The target was a bacterial HIT domain-containing protein.

Target sequence: MKSVCSFKFHDVLIGSGLIVPISHRENVFDLTEDEWNTTFSLLKEVKALLDENLSPDGYNIGWNSSSYAGQHIMHAHLHVIPSFKDEPYAGKGIRYWIKNPKNKRGNIK

Starting binder sequence: SSSSLSFVIIFEGEPDEKEVRKIFKKYGISATYSDEPDEDILDLWGYGDADDVVGFYAETKEDFEFLIQNAPKILKELKKAGYKADVFLEFN

A model of the two together, with the target as the first chain:
């Protein structure tokens, strides 16, 4: 079994990249169980590779589903982003902007 | 249970091999030329419509290390030279 998912490196962020199913799935909720399990297996392989070669201090890992959550390419993709302690935003996490009080919804029904 | 990872630099079209190898040499990367890329990965990342797609495979641990650390710079230089190219991991 050769590959169900693929990993492509980011063209700006060193060591960062995307894991995606090879078949077209619009978002993470459309993945088959096999694609989901293979995504996790590939993530572990990528982590081992990045640990060995970059020694990151941590990782930001996440999906965006639908345009209002920041998905701009309508093919499911898992962001894998090594984090380093000397980064200006080290320690903030992937929810930093979401948790800003200015991001409060205007009228909750 | 075991699989191996290969780094692949895939180009749309047929790159000038001398020019590409000059860029790779600048970063100390020695890569094996191949014209047999995985078709499923090509289709996935938008290379599937091109008749002329080629790949360069990094083979040594040192090439892997340099490529991981320098991929953005290499891709930037390739784009400046007019190429569409990306760096992938391919399972074997």
């Amino acid at each position: 079994m050769k590959s169900v998912c693929s990993f492509k490196f980011h063209d700006v962020l060193i060591g960062s990249g995307l894991i995606v199913p090879i078949s077209h799935r619009e978002n993470v909720f459309d993945l088959t169980e096999d694609e989901w399990n293979t995504t996790f297996s590939l993530l572990k392989e990528v982590k081992a590779l990045l640990d060995e070669n970059l020694s990151p201090d941590g990782y930001n890992i996440g999906w965006n589903s639908s345009s209002y959550a920041g998905q701009h390419i309508m093919h499911a993709h898992l962001h894998v982003i090594p984090s380093f302690k000397d980064e200006p935003y080290a320690g903030k996490g992937i929810r930093y902007w979401i948790k800003n009080p200015k991001n409060k919804r205007g009228n909750i029904k | 249970s075991s699989s191996s990872l290969s780094f692949v630099i895939i180009f749309e079209g047929e790159p000038d091999e001398k020019e590409v190898r000059k860029i790779f040499k600048k970063y100390g990367i020695s890569a094996t030329y191949s014209d047999e890329p995985d078709e499923d990965i090509l289709d996935l990342w938008g290379y599937g419509d091109a008749d002329d797609v080629v790949g360069f495979y990094a083979e040594t641990k040192e090439d892997f290390e340099f490529l991981i650390q320098n991929a953005p710079k290499i891709l930037k230089e390739l784009k400046k030279a007019g190429y569409k190219a990306d760096v992938f991991l391919e399972f074997n």

All structures, and the effect of every sequence change, were computed predictions rather than measurements.

The first variant changed binder leucine 5 to phenylalanine and leucine 75 to methionine. Leu5, in strand 1, had grazed target Glu45 and Leu49, while Leu75, in helix 3, rested on target Asp11. The pair was predicted to impair binding severely. No reliable bound arrangement emerged, and neither change could be blamed alone.

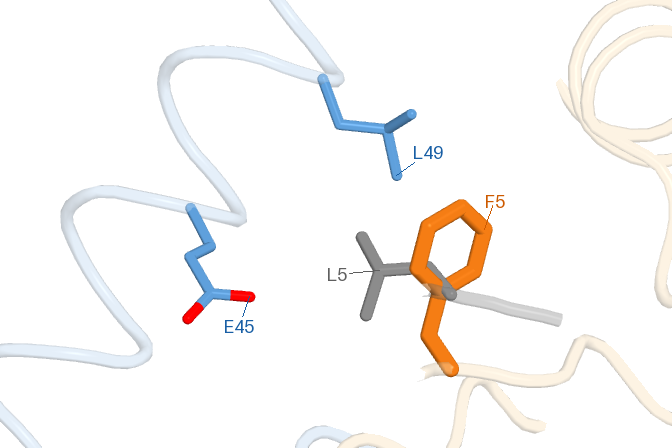
Leucine 5 to phenylalanine, with the old side chain gray, the new one orange, and target Glu45 and Leu49 blue. Dashes in these pictures mark polar contacts in a single prediction; the discussion ignores those that don't recur across predictions.

Alanine 71 to valine altered a helix 3 residue with no steady target contact. This was predicted to impair binding greatly. The binder's placement became uncertain, perhaps because branched valine suited the helix less well.

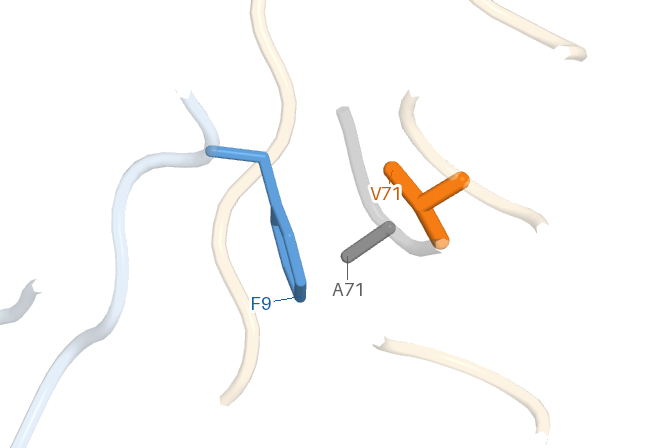
Alanine 71 to valine, with target Phe9.

In helix 2, aspartate 40 to isoleucine replaced a residue lying against target Ile22. A large impairment of binding was predicted, with no dependable docking. A hydrophobic neighbor for Ile22 might seem attractive, but the binder may have needed aspartate's charge or shape here.

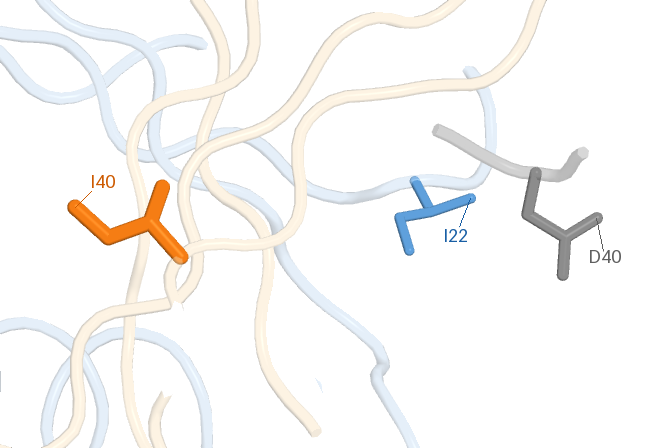
Aspartate 40 to isoleucine, overlaid on the earlier pose, with target Ile22.

Next came phenylalanine 64 to isoleucine and glutamate 65 to lysine, both in helix 3. Phe64 had no steady target contact, and Glu65 only brushed target Asn53. Together they were predicted to improve binding greatly, and this variant became the current lead. Lys65 packed against Asn53, binder Asp38 gained a salt bridge to target Lys2, and binder Phe91 reached target Ser3, although binder Leu89 left target Phe9. The interface may have settled differently, through either change or both.

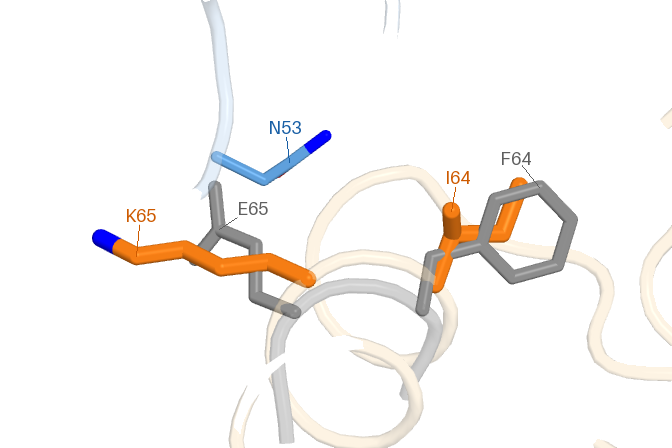
Phenylalanine 64 to isoleucine and glutamate 65 to lysine, with target Asn53.

On that background, phenylalanine 91 to arginine replaced a strand 4 ring touching target Ser3 and Leu42. Predicted binding was essentially unchanged, so phenylalanine stayed. Arg91 formed a salt bridge with target Glu45 while binder Asp38 lost its bridge to target Lys2, possibly an even trade.

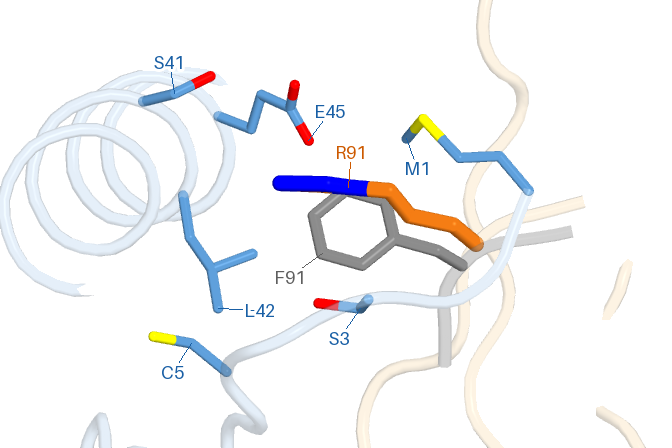
Phenylalanine 91 to arginine, with target Ser3, Leu42 and Glu45.

Also in strand 4, leucine 89 to proline altered a residue that touched target Phe7 and Leu49 and shared a backbone hydrogen bond with the former. The change was predicted to impair binding sharply, leaving no trustworthy pose. Proline lacks an amide hydrogen and probably disrupted the pairing of binder and target strands.

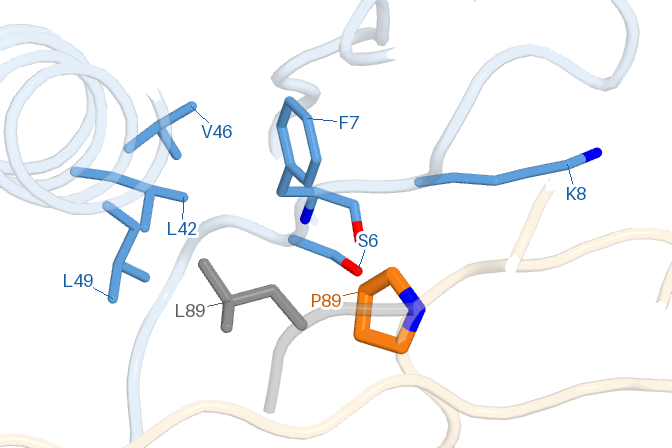
Leucine 89 to proline, overlaid on the earlier pose, with target Phe7 and Leu49.

Tryptophan 45 to isoleucine removed a helix 2 ring that hydrogen-bonded to target Ser6 and covered target Lys8, Leu18 and Val20. Binding was predicted to be greatly impaired. Ile45 made no steady target contact, and binder Gln69 lost its hydrogen bond to target Asn53. Isoleucine was probably too short to span this patch.

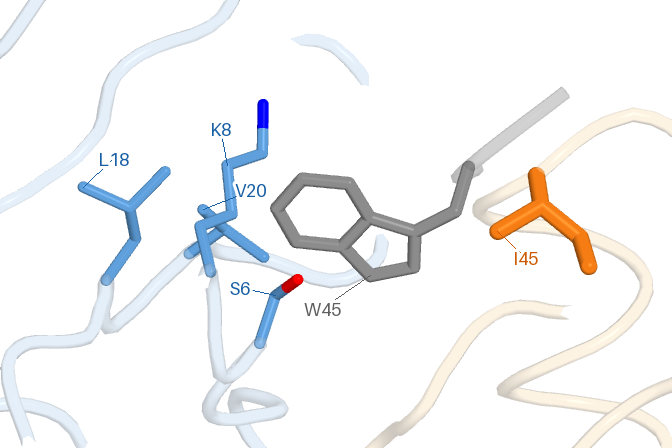
Tryptophan 45 to isoleucine, with target Ser6, Lys8, Leu18 and Val20.

Next door, leucine 44 to alanine trimmed a side chain touching target Val20, Ile22 and His75. This was predicted to improve binding and joined the current lead. Ala44 kept only Ile22, but binder Leu5, Phe7 and Trp45 gained packing on target Leu49, Phe7 and Ser6, respectively, as Leu5 left target Glu45. Less bulk may have let the surrounding surfaces fit more closely.

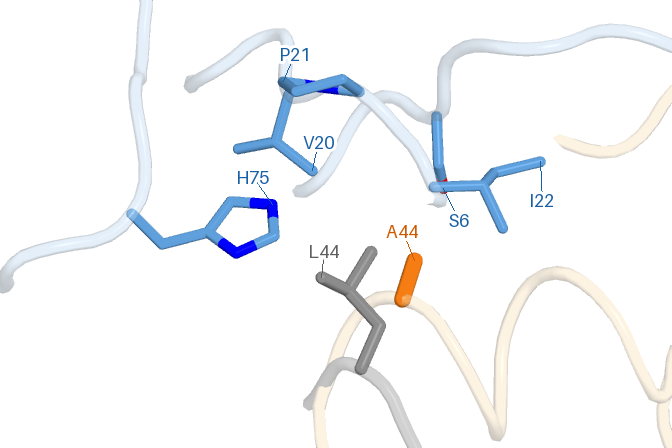
Leucine 44 to alanine, with target Val20, Ile22 and His75.

Isoleucine 68 to glutamate altered a helix 3 residue nestled among target Phe9, Leu49, Asn53 and Leu54. The prediction was severely impaired binding. The binder had no convincing placement, probably because burying a charge in this largely hydrophobic patch was costly.

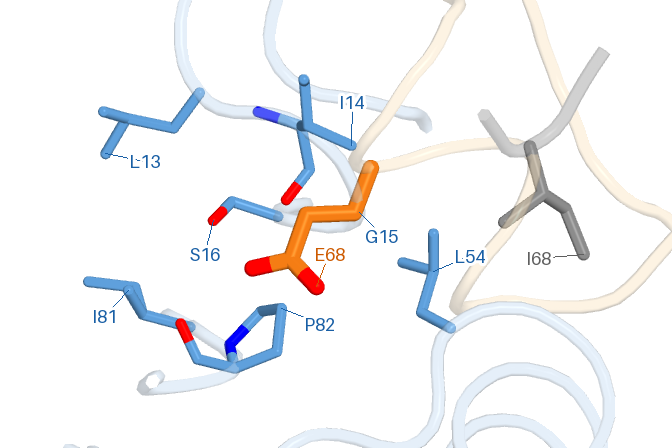
Isoleucine 68 to glutamate, overlaid on the earlier pose, with target Leu13, Ile14 and Leu54.

Phenylalanine 88 to leucine replaced a strand 4 ring resting on target Lys8. It made little difference to predicted binding and was not kept. Leu88 still met Lys8 while nearby contacts reshuffled, suggesting that either hydrophobic residue could lie along lysine's hydrocarbon stem.

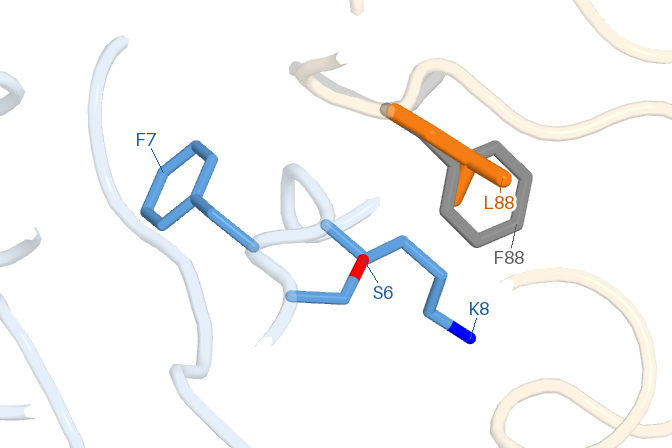
Phenylalanine 88 to leucine, with target Ser6, Phe7 and Lys8.

Tryptophan 45 to tyrosine put a different ring at the helix 2 site contacting target Ser6, Lys8, Leu18 and Val20. It was predicted to impair binding strongly. Tyr45 kept the Ser6 hydrogen bond and added one to the Lys8 backbone, but lost packing on Ser6 and Leu18. Tryptophan's broad surface apparently mattered more than an extra hydrogen bond.

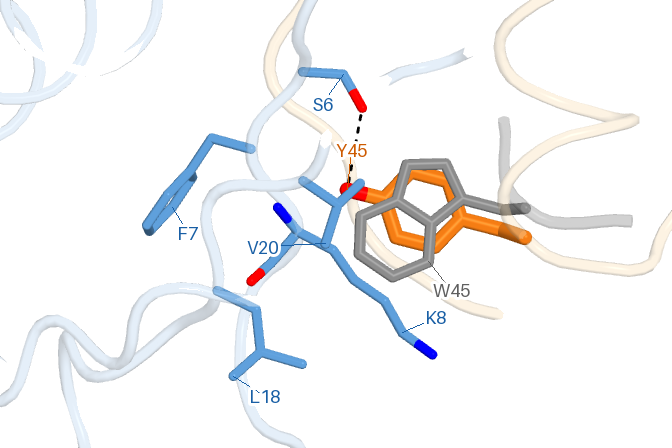
Tryptophan 45 to tyrosine, with target Ser6, Lys8, Leu18 and Val20.

In binder strand 1, phenylalanine 7 to leucine shrank a residue touching target Phe7, Phe9 and Leu49. Binding was predicted to improve, making this variant the current lead. Leu7 retained only Phe9, and binder Gln69 and Leu89 also lost some packing. The contacts did not explain the gain.

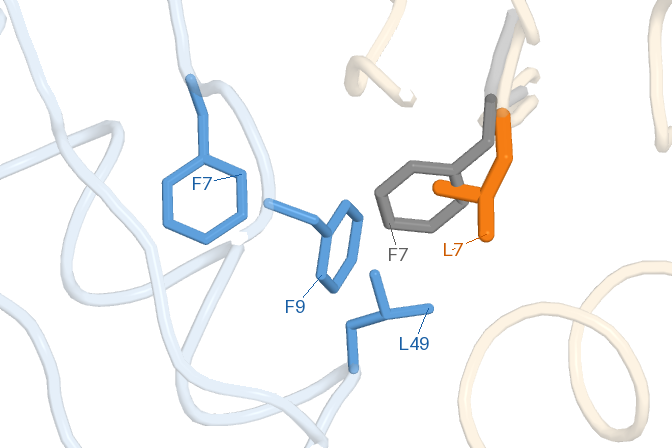
Binder phenylalanine 7 to leucine, with target Phe7, Phe9 and Leu49.

Another variant combined aspartate 40 to isoleucine with proline 72 to tryptophan. Asp40 lay against target Ile22, and Pro72, in helix 3, against target loop residues Asp11, Val12 and Ile14. The combination was predicted to impair binding greatly, and no reliable complex resulted. Tryptophan may have crowded the loop, but Ile40 alone had already produced such an outcome.

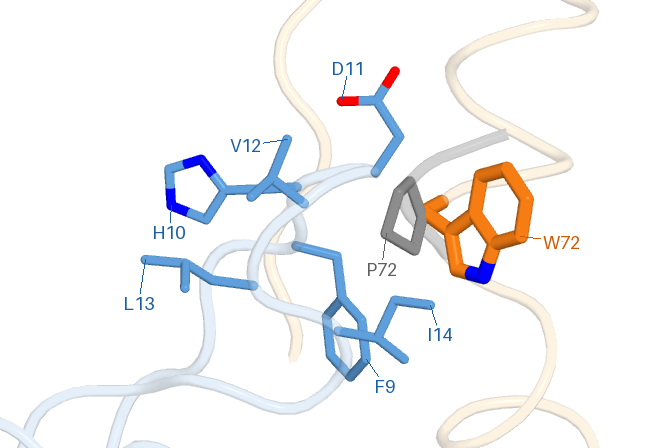
Proline 72 to tryptophan, with target Asp11, Val12 and Ile14.

Within helix 2, aspartate 40 to glutamine accompanied tryptophan 45 to isoleucine. Asp40 had touched target Ile22, while Trp45 spanned target Ser6, Phe7, Lys8, Leu18 and Val20. Predicted binding was heavily impaired. The binder shifted, with Gln40 still on Ile22 and Ile45 merely skimming target Val4 and Ser6. Losing tryptophan could have sufficed, so glutamine's effect remained unclear.

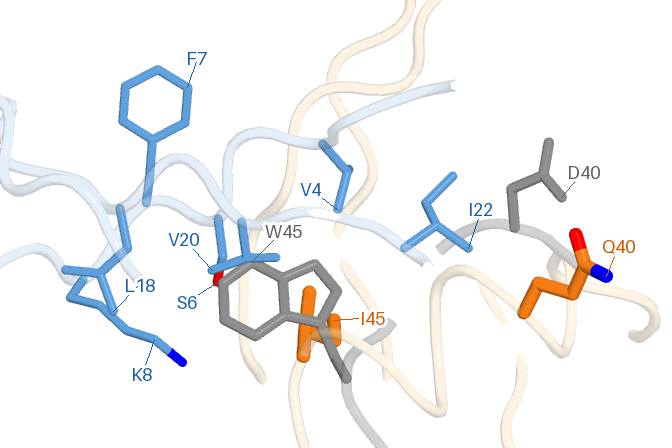
Aspartate 40 to glutamine and tryptophan 45 to isoleucine, with target Val4, Ser6 and Ile22.

Aspartate 40 to methionine was paired with lysine 65 to glutamine, replacing residues that leaned on target Ile22 and, by now, only grazed target Asn53. These changes were predicted to impair binding substantially. Met40 reached target Val4 and Val20, and Gln65 packed on Asn53, but binder Leu7 lost target Phe9. The new contacts apparently did not compensate, though neither change was tested alone.

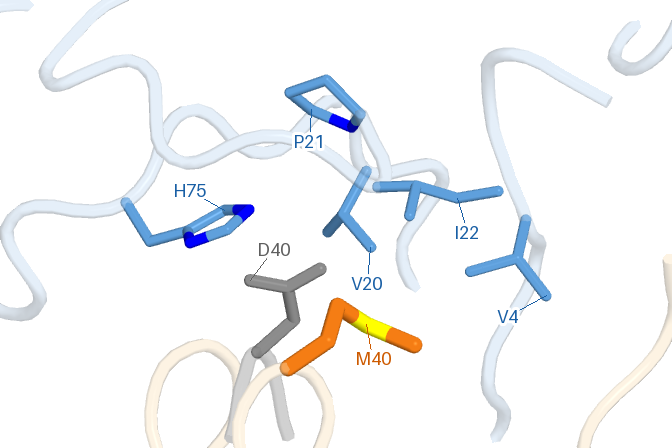
Aspartate 40 to methionine, with the old binder overlaid on the new pose, near target Val4, Val20 and Ile22.

Phenylalanine 88 to aspartate placed an acid where the strand 4 ring had met target Lys8. This was predicted to impair binding severely. Asp88 still touched Lys8, without a salt bridge, so the contacts offered little explanation. Since leucine was tolerated, aspartate's polarity or poor fit in strands may have been responsible.

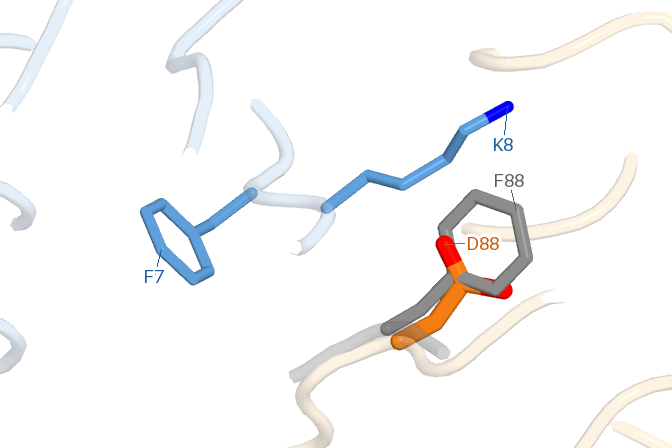
Phenylalanine 88 to aspartate, with target Phe7 and Lys8.

Isoleucine 64 to tyrosine enlarged a helix 3 residue in faint contact with target Leu49 and Asn53. Predicted binding held about level, and the current lead stood. Tyr64 packed against Leu49, suggesting that this peripheral site had room for a ring but little need of one.

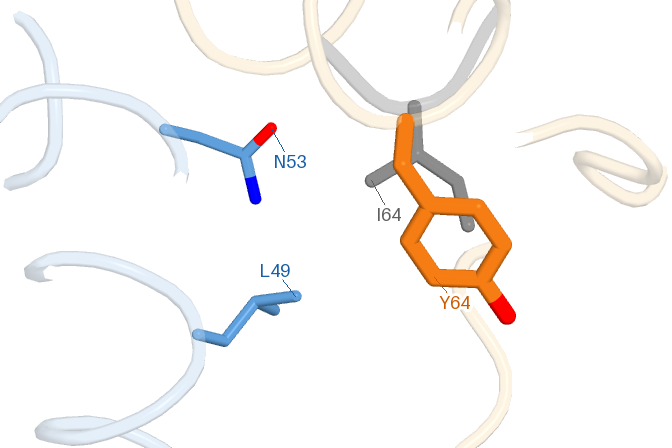
Isoleucine 64 to tyrosine, with target Leu49 and Asn53.

Aspartate 43 to leucine came with asparagine 92 to glutamine. Asp43, in helix 2, had brushed target Ile22, and the binder's terminal Asn92 had no steady target contact. The pair was predicted to impair binding greatly. Contacts at both sites stayed the same, although binder Pro72 lost target Asp11, leaving the size of the effect unexplained.

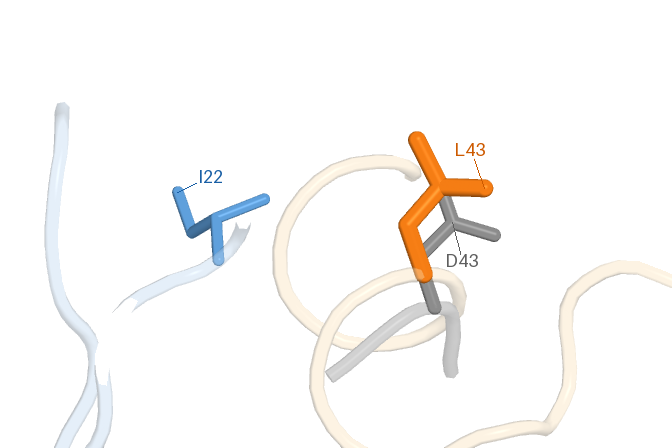
Aspartate 43 to leucine, with target Ile22.

The best design overall carried phenylalanine 7 to leucine, leucine 44 to alanine, phenylalanine 64 to isoleucine and glutamate 65 to lysine. Together they were predicted to improve binding greatly over the start, with a confidently modelled interface.

Final binder sequence: SSSSLSLVIIFEGEPDEKEVRKIFKKYGISATYSDEPDEDILDAWGYGDADDVVGFYAETKEDIKFLIQNAPKILKELKKAGYKADVFLEFN

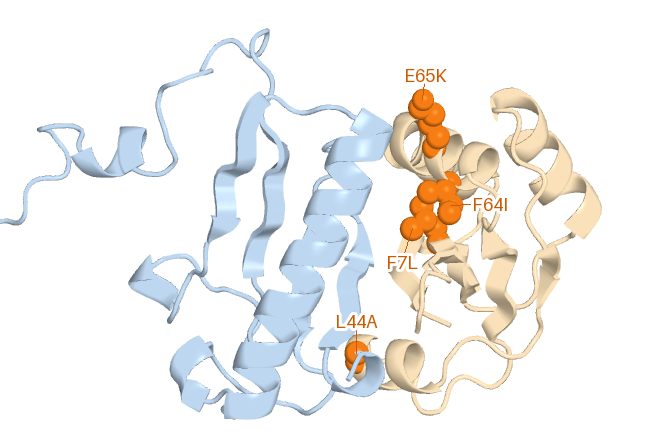
The final complex, with the target pale blue, the binder pale orange and the changed side chains as orange spheres.

For this target, the predictions favored a binder strand whose Val87 and Leu89 paired backbones with target Phe9 and Phe7, with a hydrophobic residue at 88 against target Lys8. They favored tryptophan at binder position 45 across target Ser6, Lys8, Leu18 and Val20, and hydrophobic Ile68 against target Phe9, Leu49 and Leu54. Around these anchors, they preferred the smaller Leu7 and Ala44, the pair Ile64 and Lys65, and retention of Asp40, while binder positions 64 and 91 allowed some variety. They disfavored proline in the pairing strand, acids at 68 or 88, smaller residues at 45 and valine at 71. Added contacts alone were a poor guide to predicted binding.